Q: The target is a DUF2007 domain-containing protein from a Rikenellaceae bacterium, and the binder is a nanobody.

Target sequence: MKDTKMDSTSLIALARFDRAEQLAVARSILDNANIDSVVRNEYTATILPLGDNFAAELMVREEDAARASRLLRDFIKGI

Starting nanobody: QVQLVESGGGLVQPGRSLRLSCAASGYSFRFAFMAWYRQAPGKQRELVASIDLDGITDYADSVKGRFTISRDNGKNTVYLQMNSLKPEDTAVYYCNVRPSSYWGQGTQVTVSS

This is the structural model for those sequences.
């Protein structure tokens, strides 16, 4: 039986994205490495005057955080 | 909710130094990609310095050799040591979690006689 339950008290933020396509690529990288991720959406309309209300934090388990961060390093640097 | 607070800016003469701090609440910086940006009036925001979880740093060419980014994971704080300040370093400085473009208030640095 597969159990992928995420405990929110052990989640660590790796990155914050303001574009959905960037978030999707990052999640795909983690999925390919079998790292579970959760997205926390934060909408602050008064802070986002450019017309998009997307602001998302990519979260992983603390135990996966170092590996996930290193996997994402080249992608984040290329943005 | 995550909050990042910049501090340490001020008015200084050319050639002097300032140390900026970025303190977080709401999560740990330890595994995040942290960066300092700046924006002068009438100019586009630019990346000044970044630091990854392994402590590998990167700098804009205009600040190499003068600025140093560092992180204290025990204090959940990122620093920017700015030496040999020049008038062209005048800007509002922001810290952020890469690659986000959401900015708080920032801290003003003014380098002028």
């Amino acid at each position: 039986m597969k159990d992928t339950k995420m405990d929110s008290t052990s989640l660590i933020a790796l990155a914050r994205f303001d574009r959905a396509e960037q978030l999707a690529v990052a999640r795909s990288i983690l999925d390919n490495a079998n790292i579970d991720s959760v997205v926390r959406n934060e909408y602050t309309a008064t802070i986002l005057p450019l017309g998009d209300n997307f602001a998302a934090e990519l979260m992983v388990r603390e135990e996966d955080a170092a590996r996930a961060s290193r996997l994402l390093r080249d992608f984040i640097k290329g943005i | 909710q995550v909050q990042l607070v910049e501090s340490g800016g001020g008015l200084v003469q050319p050639g002097r130094s300032l140390r900026l701090s970025c303190a977080a609440s709401g999560y740990s910086f330890r595994f995040a990609f942290m960066a300092w940006y700046r924006q002068a009036p009438g100019k586009q925001r630019e990346l000044v310095a970044s630091i990854d979880l392994d402590g590998i740093t990167d700098y804009a060419d205009s600040v190499k050799g003068r600025f140093t980014i560092s992180r204290d994971n025990g204090k959940n704080t990122v620093y920017l040591q700015m030496n040999s300040l020049k008038p062209e370093d005048t800007a509002v400085y922001y810290c952020n979690v890469r690659p986000s473009s959401y900015w708080g208030q920032g801290t003003q640095v003014t380098v002028s006689s």

How does the starting design sit?

A: Every structure and binding effect here is computed, not measured. Residues are numbered sequentially along each chain, without an antibody numbering scheme.

In the binder's CDR1, Y27 rests on the target's A13, F31 on its I12, A65 and A66, and F33 on its helical S69, R73 and I76. CDR2 meets the same helix: L53 lies against the target's A66, S69 and R70, while D52 forms a salt bridge with R73, and D54 with R70 and R73. CDR3 follows the target's strand from A15 to the loop residue D18, with the binder's P99 against the target's F17 and I79.

Mutations are always in the binder, and the contact partners named are always in the target. Each mutant is compared with the reference, the best design so far.

Q: Give a verdict on L53→K in CDR2: is predicted binding tighter, looser or the same?

A: Much looser. Leucine lies along the target's A66, S69 and R70, whereas the lysine mutant has no reliable placement. A positive charge near the target's R70 and R73 is plausibly repelled.

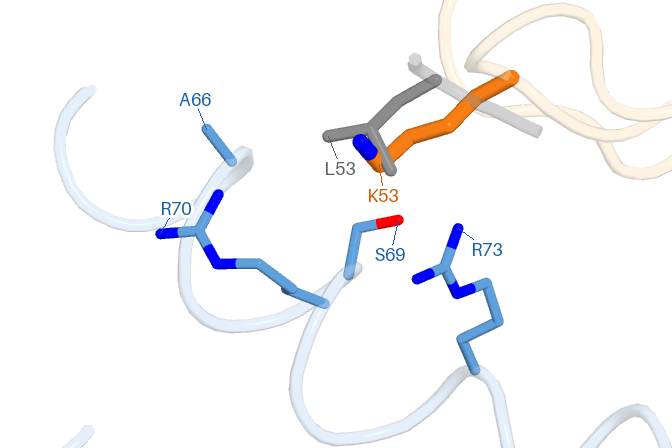
L53→K near target A66, S69, R70 and R73, with the old side chain gray, the new one orange and target residues blue. In every panel, a dashed line is a polar contact in that particular model; the text counts only contacts that most of the models share.

Q: Does S101→M in CDR3 leave the target bound more firmly in the model?

A: Yes, more firmly, and this mutant becomes the reference. Serine hydrogen-bonds to the target's D18. Methionine does so through its backbone, and the binder's S100 gains a hydrogen bond to D18 too. The benefit may lie in how the loop settles, since methionine's side chain finds no steady partner.

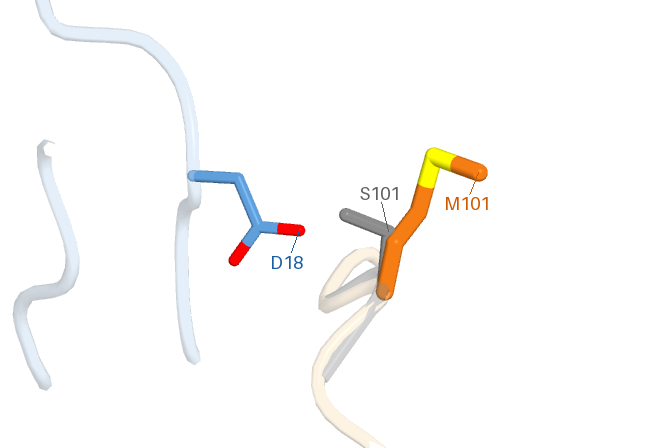
S101→M beside target D18.

Q: Predicted verdict on its neighbor, S100→G?

A: Strongly detrimental. Glycine keeps the backbone pairing with the target's R16 but loses serine's packing on R16 and its hydrogen bond to D18. The binder's Y102 now leans on R16, apparently without compensating. Glycine may also make the loop too flexible.

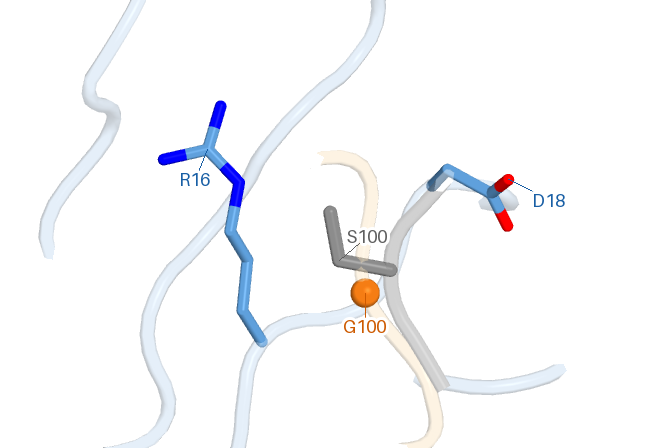
S100→G with target R16 and D18.

Q: Characterize the computed effect of F29→Y with F31→Y in CDR1.

A: Favorable: binding improves, and both tyrosines enter the reference. F29 has no steady partner, but Y29 packs against the target's A13 and E57 and hydrogen-bonds to E57, a natural job for a hydroxyl. Y31 keeps phenylalanine's contacts with I12, A65, A66 and S69. The new contacts are at position 29, though neither mutation is tried alone.

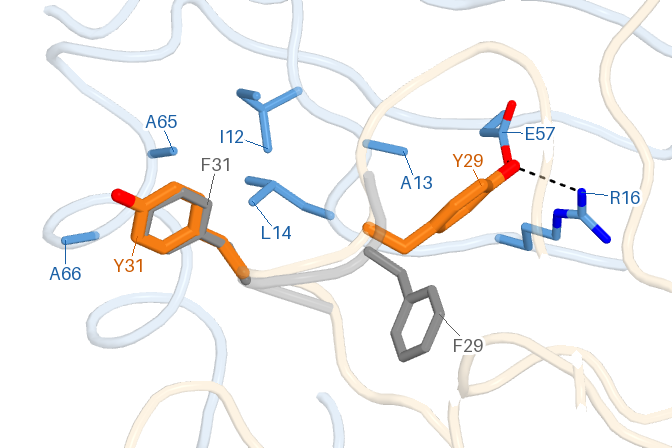
F29→Y and F31→Y among target I12, A13, E57, A65 and A66.

Q: Is Y102→D in CDR3 expected to engage the target more strongly?

A: No, far less strongly. In the reference, tyrosine only grazes the target's D18. Aspartate gains a salt bridge with R16, while the binder's R98 loses contact with I76. These changes hardly explain so large a drop, although an acid near D18 could be unwelcome.

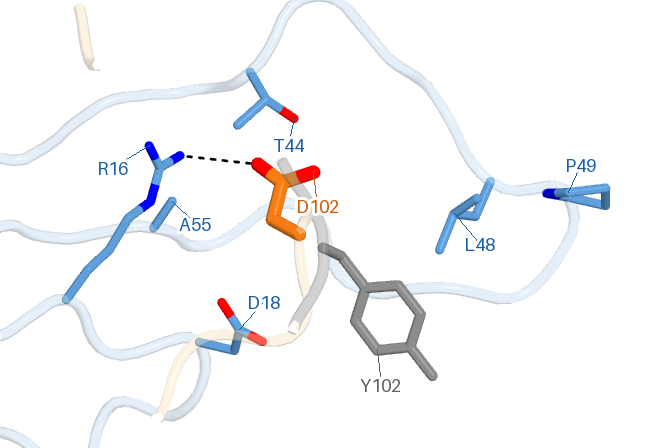
Y102→D near target R16, D18 and A55.

Q: With S28→V in CDR1, is modelled binding tightened or loosened?

A: Greatly loosened, by the look of it. Serine's backbone pairs with that of the target's A13, and valine holds no steady contact. Its branching right next to the backbone may prevent the loop from taking the shape that this pairing needs.

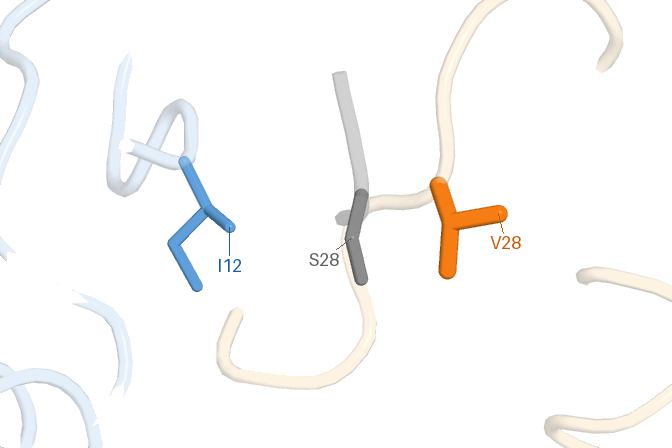
S28→V beside target I12.

Q: Y29→R with A32→T, both in CDR1: tighter, looser or the same in the prediction?

A: Much looser, with no dependable pose. In the reference, Y29 meets the target's A13 and E57, and A32 sits against L14. Arginine could in principle pair with E57, but it lacks the ring, and threonine may crowd L14. Either could be responsible.

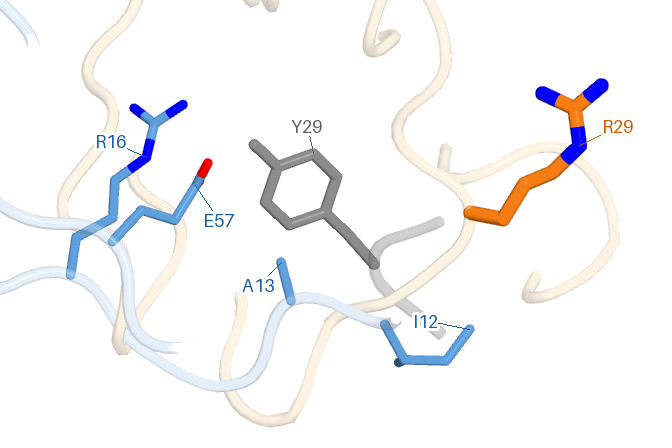
Y29→R laid onto the earlier design's pose, near target I12, A13, R16 and E57.

Q: Do Y29→H and the CDR3 mutation V97→W give a firmer predicted hold than the reference?

A: No, a far weaker one. Histidine leaves the target's A13 and E57 for L11 and M59, hydrogen-bonding to L11's backbone. Valine fits against A15 and R16, whereas tryptophan lies on R16 and E57. The binder's Y31 also loses A66 and S69, and its L53 loses R70. Together the mutations seem to ease the binder away from the helix.

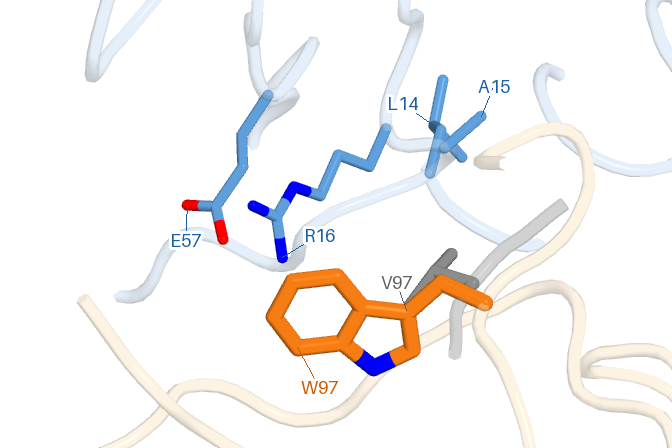
V97→W with target L14, A15, R16 and E57.

Q: Computed verdict on Y31→Q in CDR1 with N96→D in CDR3?

A: Very detrimental, and the complex cannot be placed with confidence. Glutamine removes the ring covering the target's nonpolar I12, A65 and A66. Aspartate replaces an asparagine that hydrogen-bonds to R16. That charge looks complementary, so the lost ring is a tempting explanation, but the effects are not separated.

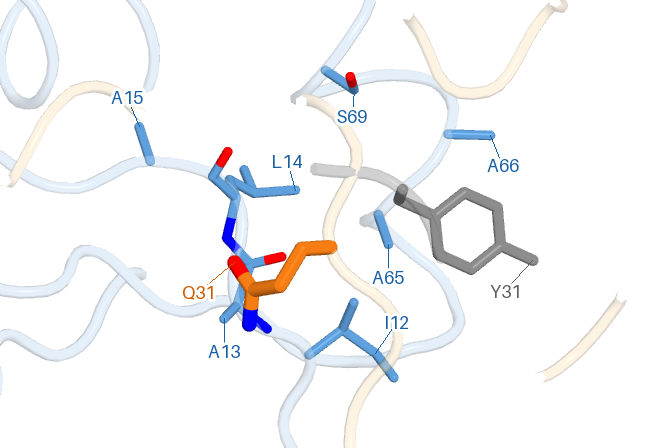
Y31→Q laid onto the earlier design's pose, near target I12, A65, A66 and S69.

Q: Characterize the predicted effect of Y31→F with P99→S in CDR3.

A: Highly unfavorable: binding suffers and no convincing pose emerges. Earlier designs have F31 making the same contacts as Y31, so suspicion falls on position 99, without proof. Proline nestles against the target's F17, I76 and I79 and stiffens the loop, and a small polar serine is poorly suited to either task.

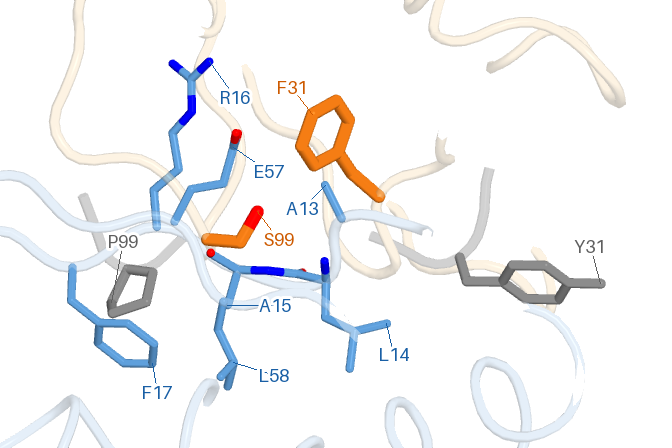
Y31→F and P99→S laid onto the earlier design's pose, near target A13 to F17.

Q: Will R30→G in CDR1 with S100→T let the modelled binder engage more strongly?

A: No, much less strongly, and the pose shifts. Glycine gives up arginine's salt bridge with the target's E62 and only brushes I12 and A13. Threonine keeps the hydrogen bond to D18 but loses the backbone pairing and packing with R16. The binder's Y31 moves from I12, A65 and A66 to A13 and E57. With both loops disturbed, the blame cannot be divided.

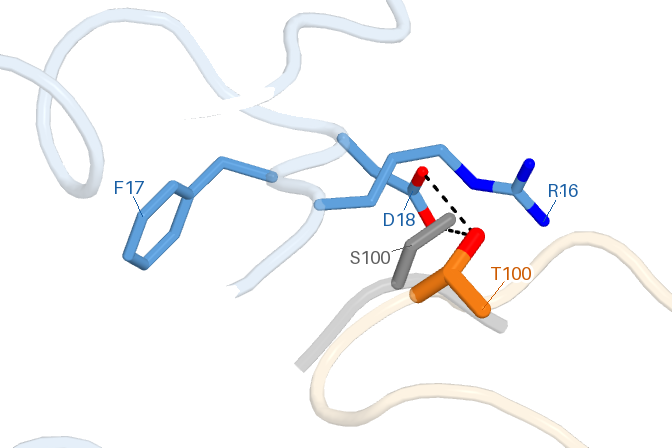
S100→T beside target R16, F17 and D18.

Q: With R98→Q and P99→D in CDR3, is predicted binding tightened or loosened?

A: Sharply loosened, it seems, with no trustworthy placement. In the reference, R98 pairs with the backbone of the target's R16 and touches I76, next to where P99 meets F17, I76 and I79. Aspartate would bring a charge to that greasy patch, which is probably costly, though glutamine may contribute.

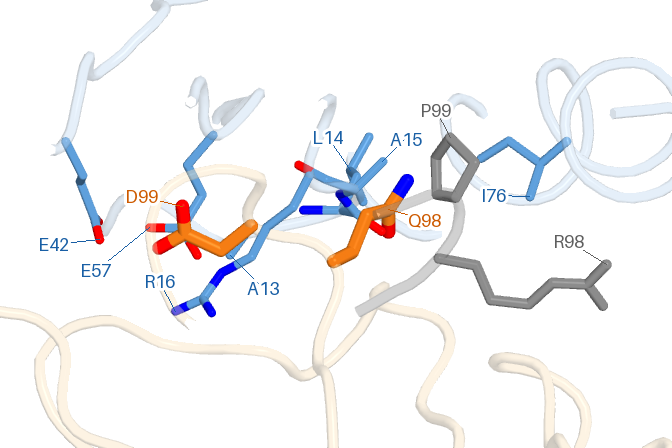
R98→Q and P99→D laid onto the earlier design's pose, near target A15, R16, E57 and I76.

Q: Is L53→S in CDR2 expected to bind tighter, looser or the same?

A: Looser. Leucine's packing on the target's A66, S69 and R70 gives way to glancing contact with S69 and R73, and the binder's R98 loses I76. Serine appears to surrender the packing without gaining anything in return.

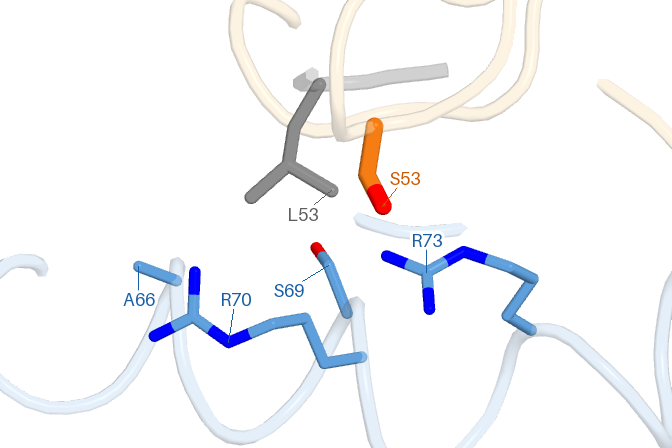
L53→S with target A66, S69, R70 and R73.

Q: Do Y27→S in CDR1 and L53→G leave the target more firmly bound in the model?

A: Yes, more firmly, and both join the reference. Y27 hydrogen-bonds to the target's R40 and rests on M59, while serine hydrogen-bonds to both R40 and E57. Glycine trades leucine's packing for a backbone hydrogen bond to S69, as the binder's Y31 loses its own. The binder's G26 gains a backbone hydrogen bond to R40, its S28 meets I12, and its Y102 meets D18. Smaller residues may let the loops sit closer, but neither mutation can be credited alone.

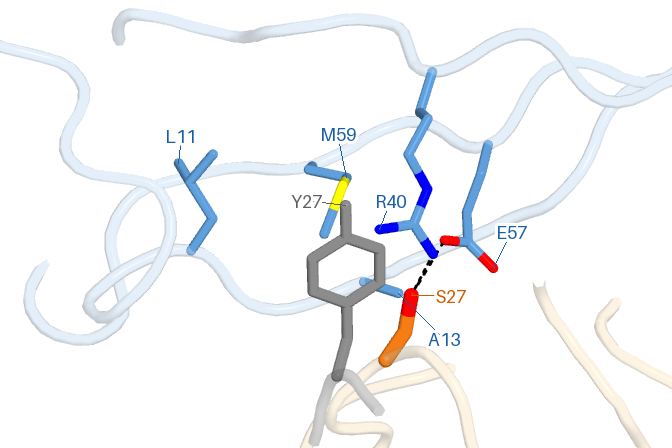
Y27→S among target L11, A13, R40, E57 and M59.

Q: Predicted verdict on A32→P with G53→L?

A: Heavily detrimental, with no credible pose. A32 touches the target's L14, and G53 bonds to S69. Leucine is accommodated in earlier designs, which casts suspicion on proline. It could distort the backbone beside the binder's F33, which pairs with L14, although leucine may also fit less well now.

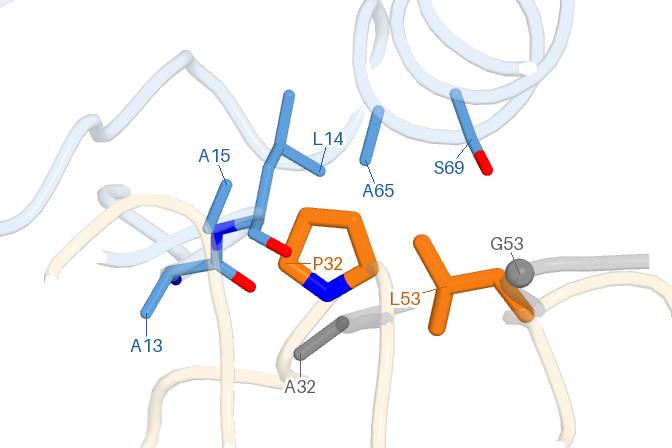
A32→P and G53→L laid onto the earlier design's pose, near target L14, A15, A65 and S69.

Q: Characterize the computed effect of A32→P with F33→L in CDR1.

A: Very unfavorable: binding suffers and the placement is uncertain. Besides pairing with the target's L14, F33 spreads across S69, L72, R73 and I76. Leucine offers less surface for that helix face, and proline may again strain the backbone where alanine meets L14.

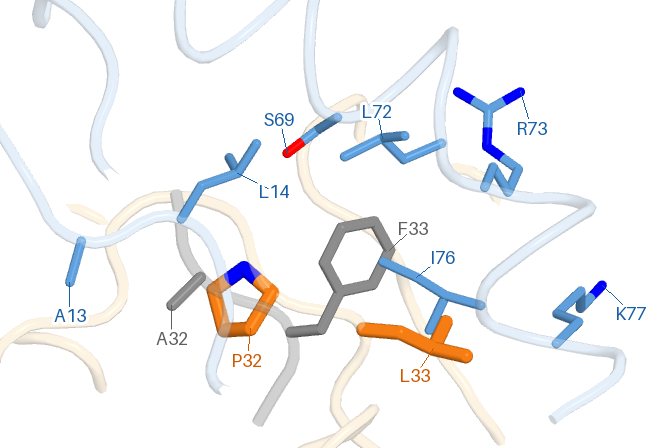
A32→P and F33→L with target L14, S69, L72, R73 and I76.

Q: Is V97→K in CDR3 predicted to engage the target more strongly?

A: No, far less strongly. Lysine keeps valine's contacts with the target's A15 and R16, adds L14 and forms a salt bridge with E57. However, the binder's G26 loses R40, and its S28 loses I12 and the pairing with A13. As with tryptophan, a larger side chain reaching E57 seems to displace CDR1.

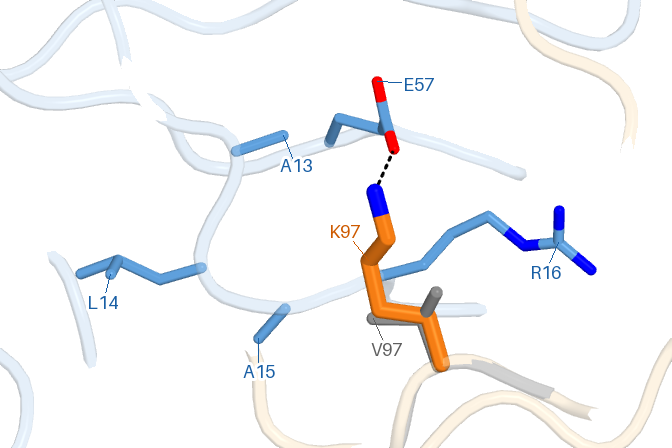
V97→K among target L14, A15, R16 and E57.

Q: With S28→N in CDR1, is computed binding tightened or loosened?

A: Seemingly neither, so the reference keeps serine. Asparagine preserves both the packing on the target's I12 and the backbone pairing with A13. Unlike valine, it is polar and does not branch next to the backbone, which may be why it is tolerated.

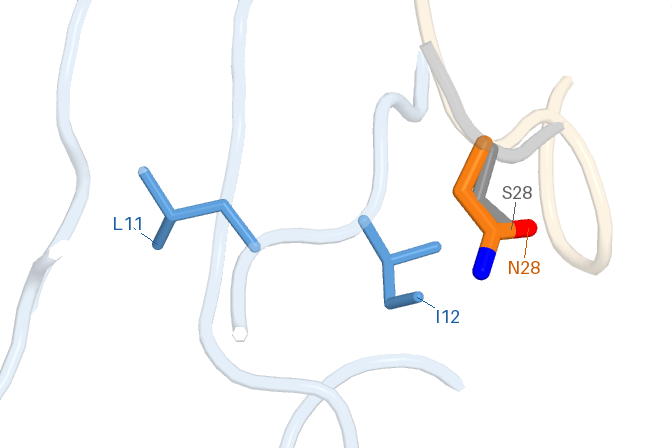
S28→N beside target L11 and I12.

Q: A32→P with D52→Y in CDR2: is predicted binding tighter, looser or the same?

A: Much looser, in a shifted pose. Proline meets the target's A15 and I76 in place of L14. Tyrosine forfeits aspartate's salt bridge with R73, instead packing on S69, R73 and I76 and hydrogen-bonding to the helix backbone. The binder's Y29 moves onto A15 and R16, while its V2 loses E42 and its G26 and S27 lose R40. The new contacts apparently cannot replace the original arrangement.

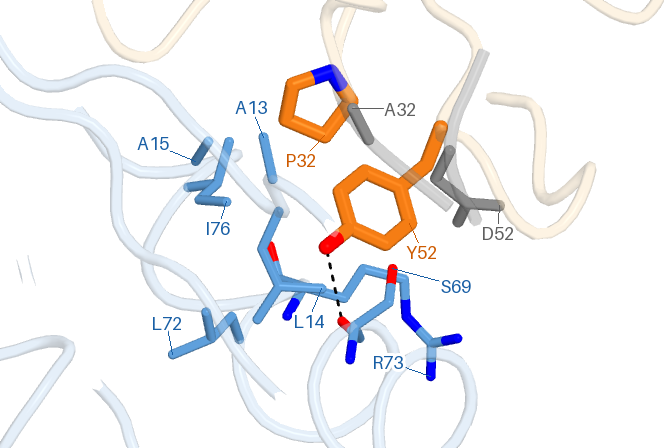
A32→P and D52→Y with target L14, A15, S69, R73 and I76.

Q: Which design comes out best overall?

A: The one carrying Y27→S, F29→Y, F31→Y, L53→G and S101→M. It is predicted to bind far better than the start, with a confidently modelled interface.

Final nanobody: QVQLVESGGGLVQPGRSLRLSCAASGSSYRYAFMAWYRQAPGKQRELVASIDGDGITDYADSVKGRFTISRDNGKNTVYLQMNSLKPEDTAVYYCNVRPSMYWGQGTQVTVSS

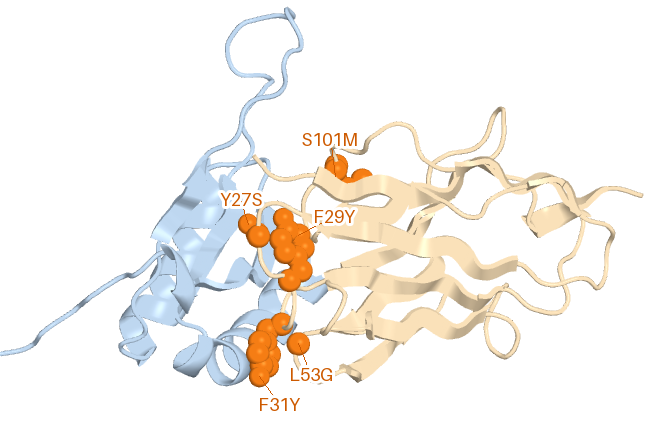
The final complex, with the target pale blue, the binder pale orange and side chains that differ from the start as orange spheres.

Q: What does this target want from a binder?

A: The predictions favor backbone pairing along its strand, from the binder's S28 to A13, F33 to L14, and R98 and S100 to R16. Serine or asparagine suits position 28, and serine suits 100, where it also reaches D18 beside M101.

They favor rings on the nonpolar patches: an aromatic at 31 over the target's I12, A65 and A66, phenylalanine at 33 along the helix, and proline at 99 against F17, I76 and I79. Around these, the binder's D52 and D54 match the target's arginines, R30 matches E62, and S27 and Y29 offer hydroxyls to E57. Small residues are favored at 32 and 97, as is glycine at 53 when paired with S27. Several of these preferences rest only on double mutants.

The predictions disfavor lysine or serine at 53, valine at 28, glycine at 100, aspartate at 102 and bulk at 97, along with every combination containing proline at 32 or a polar residue at 99. A new salt bridge is no reason to expect tighter binding if established contacts are lost with it.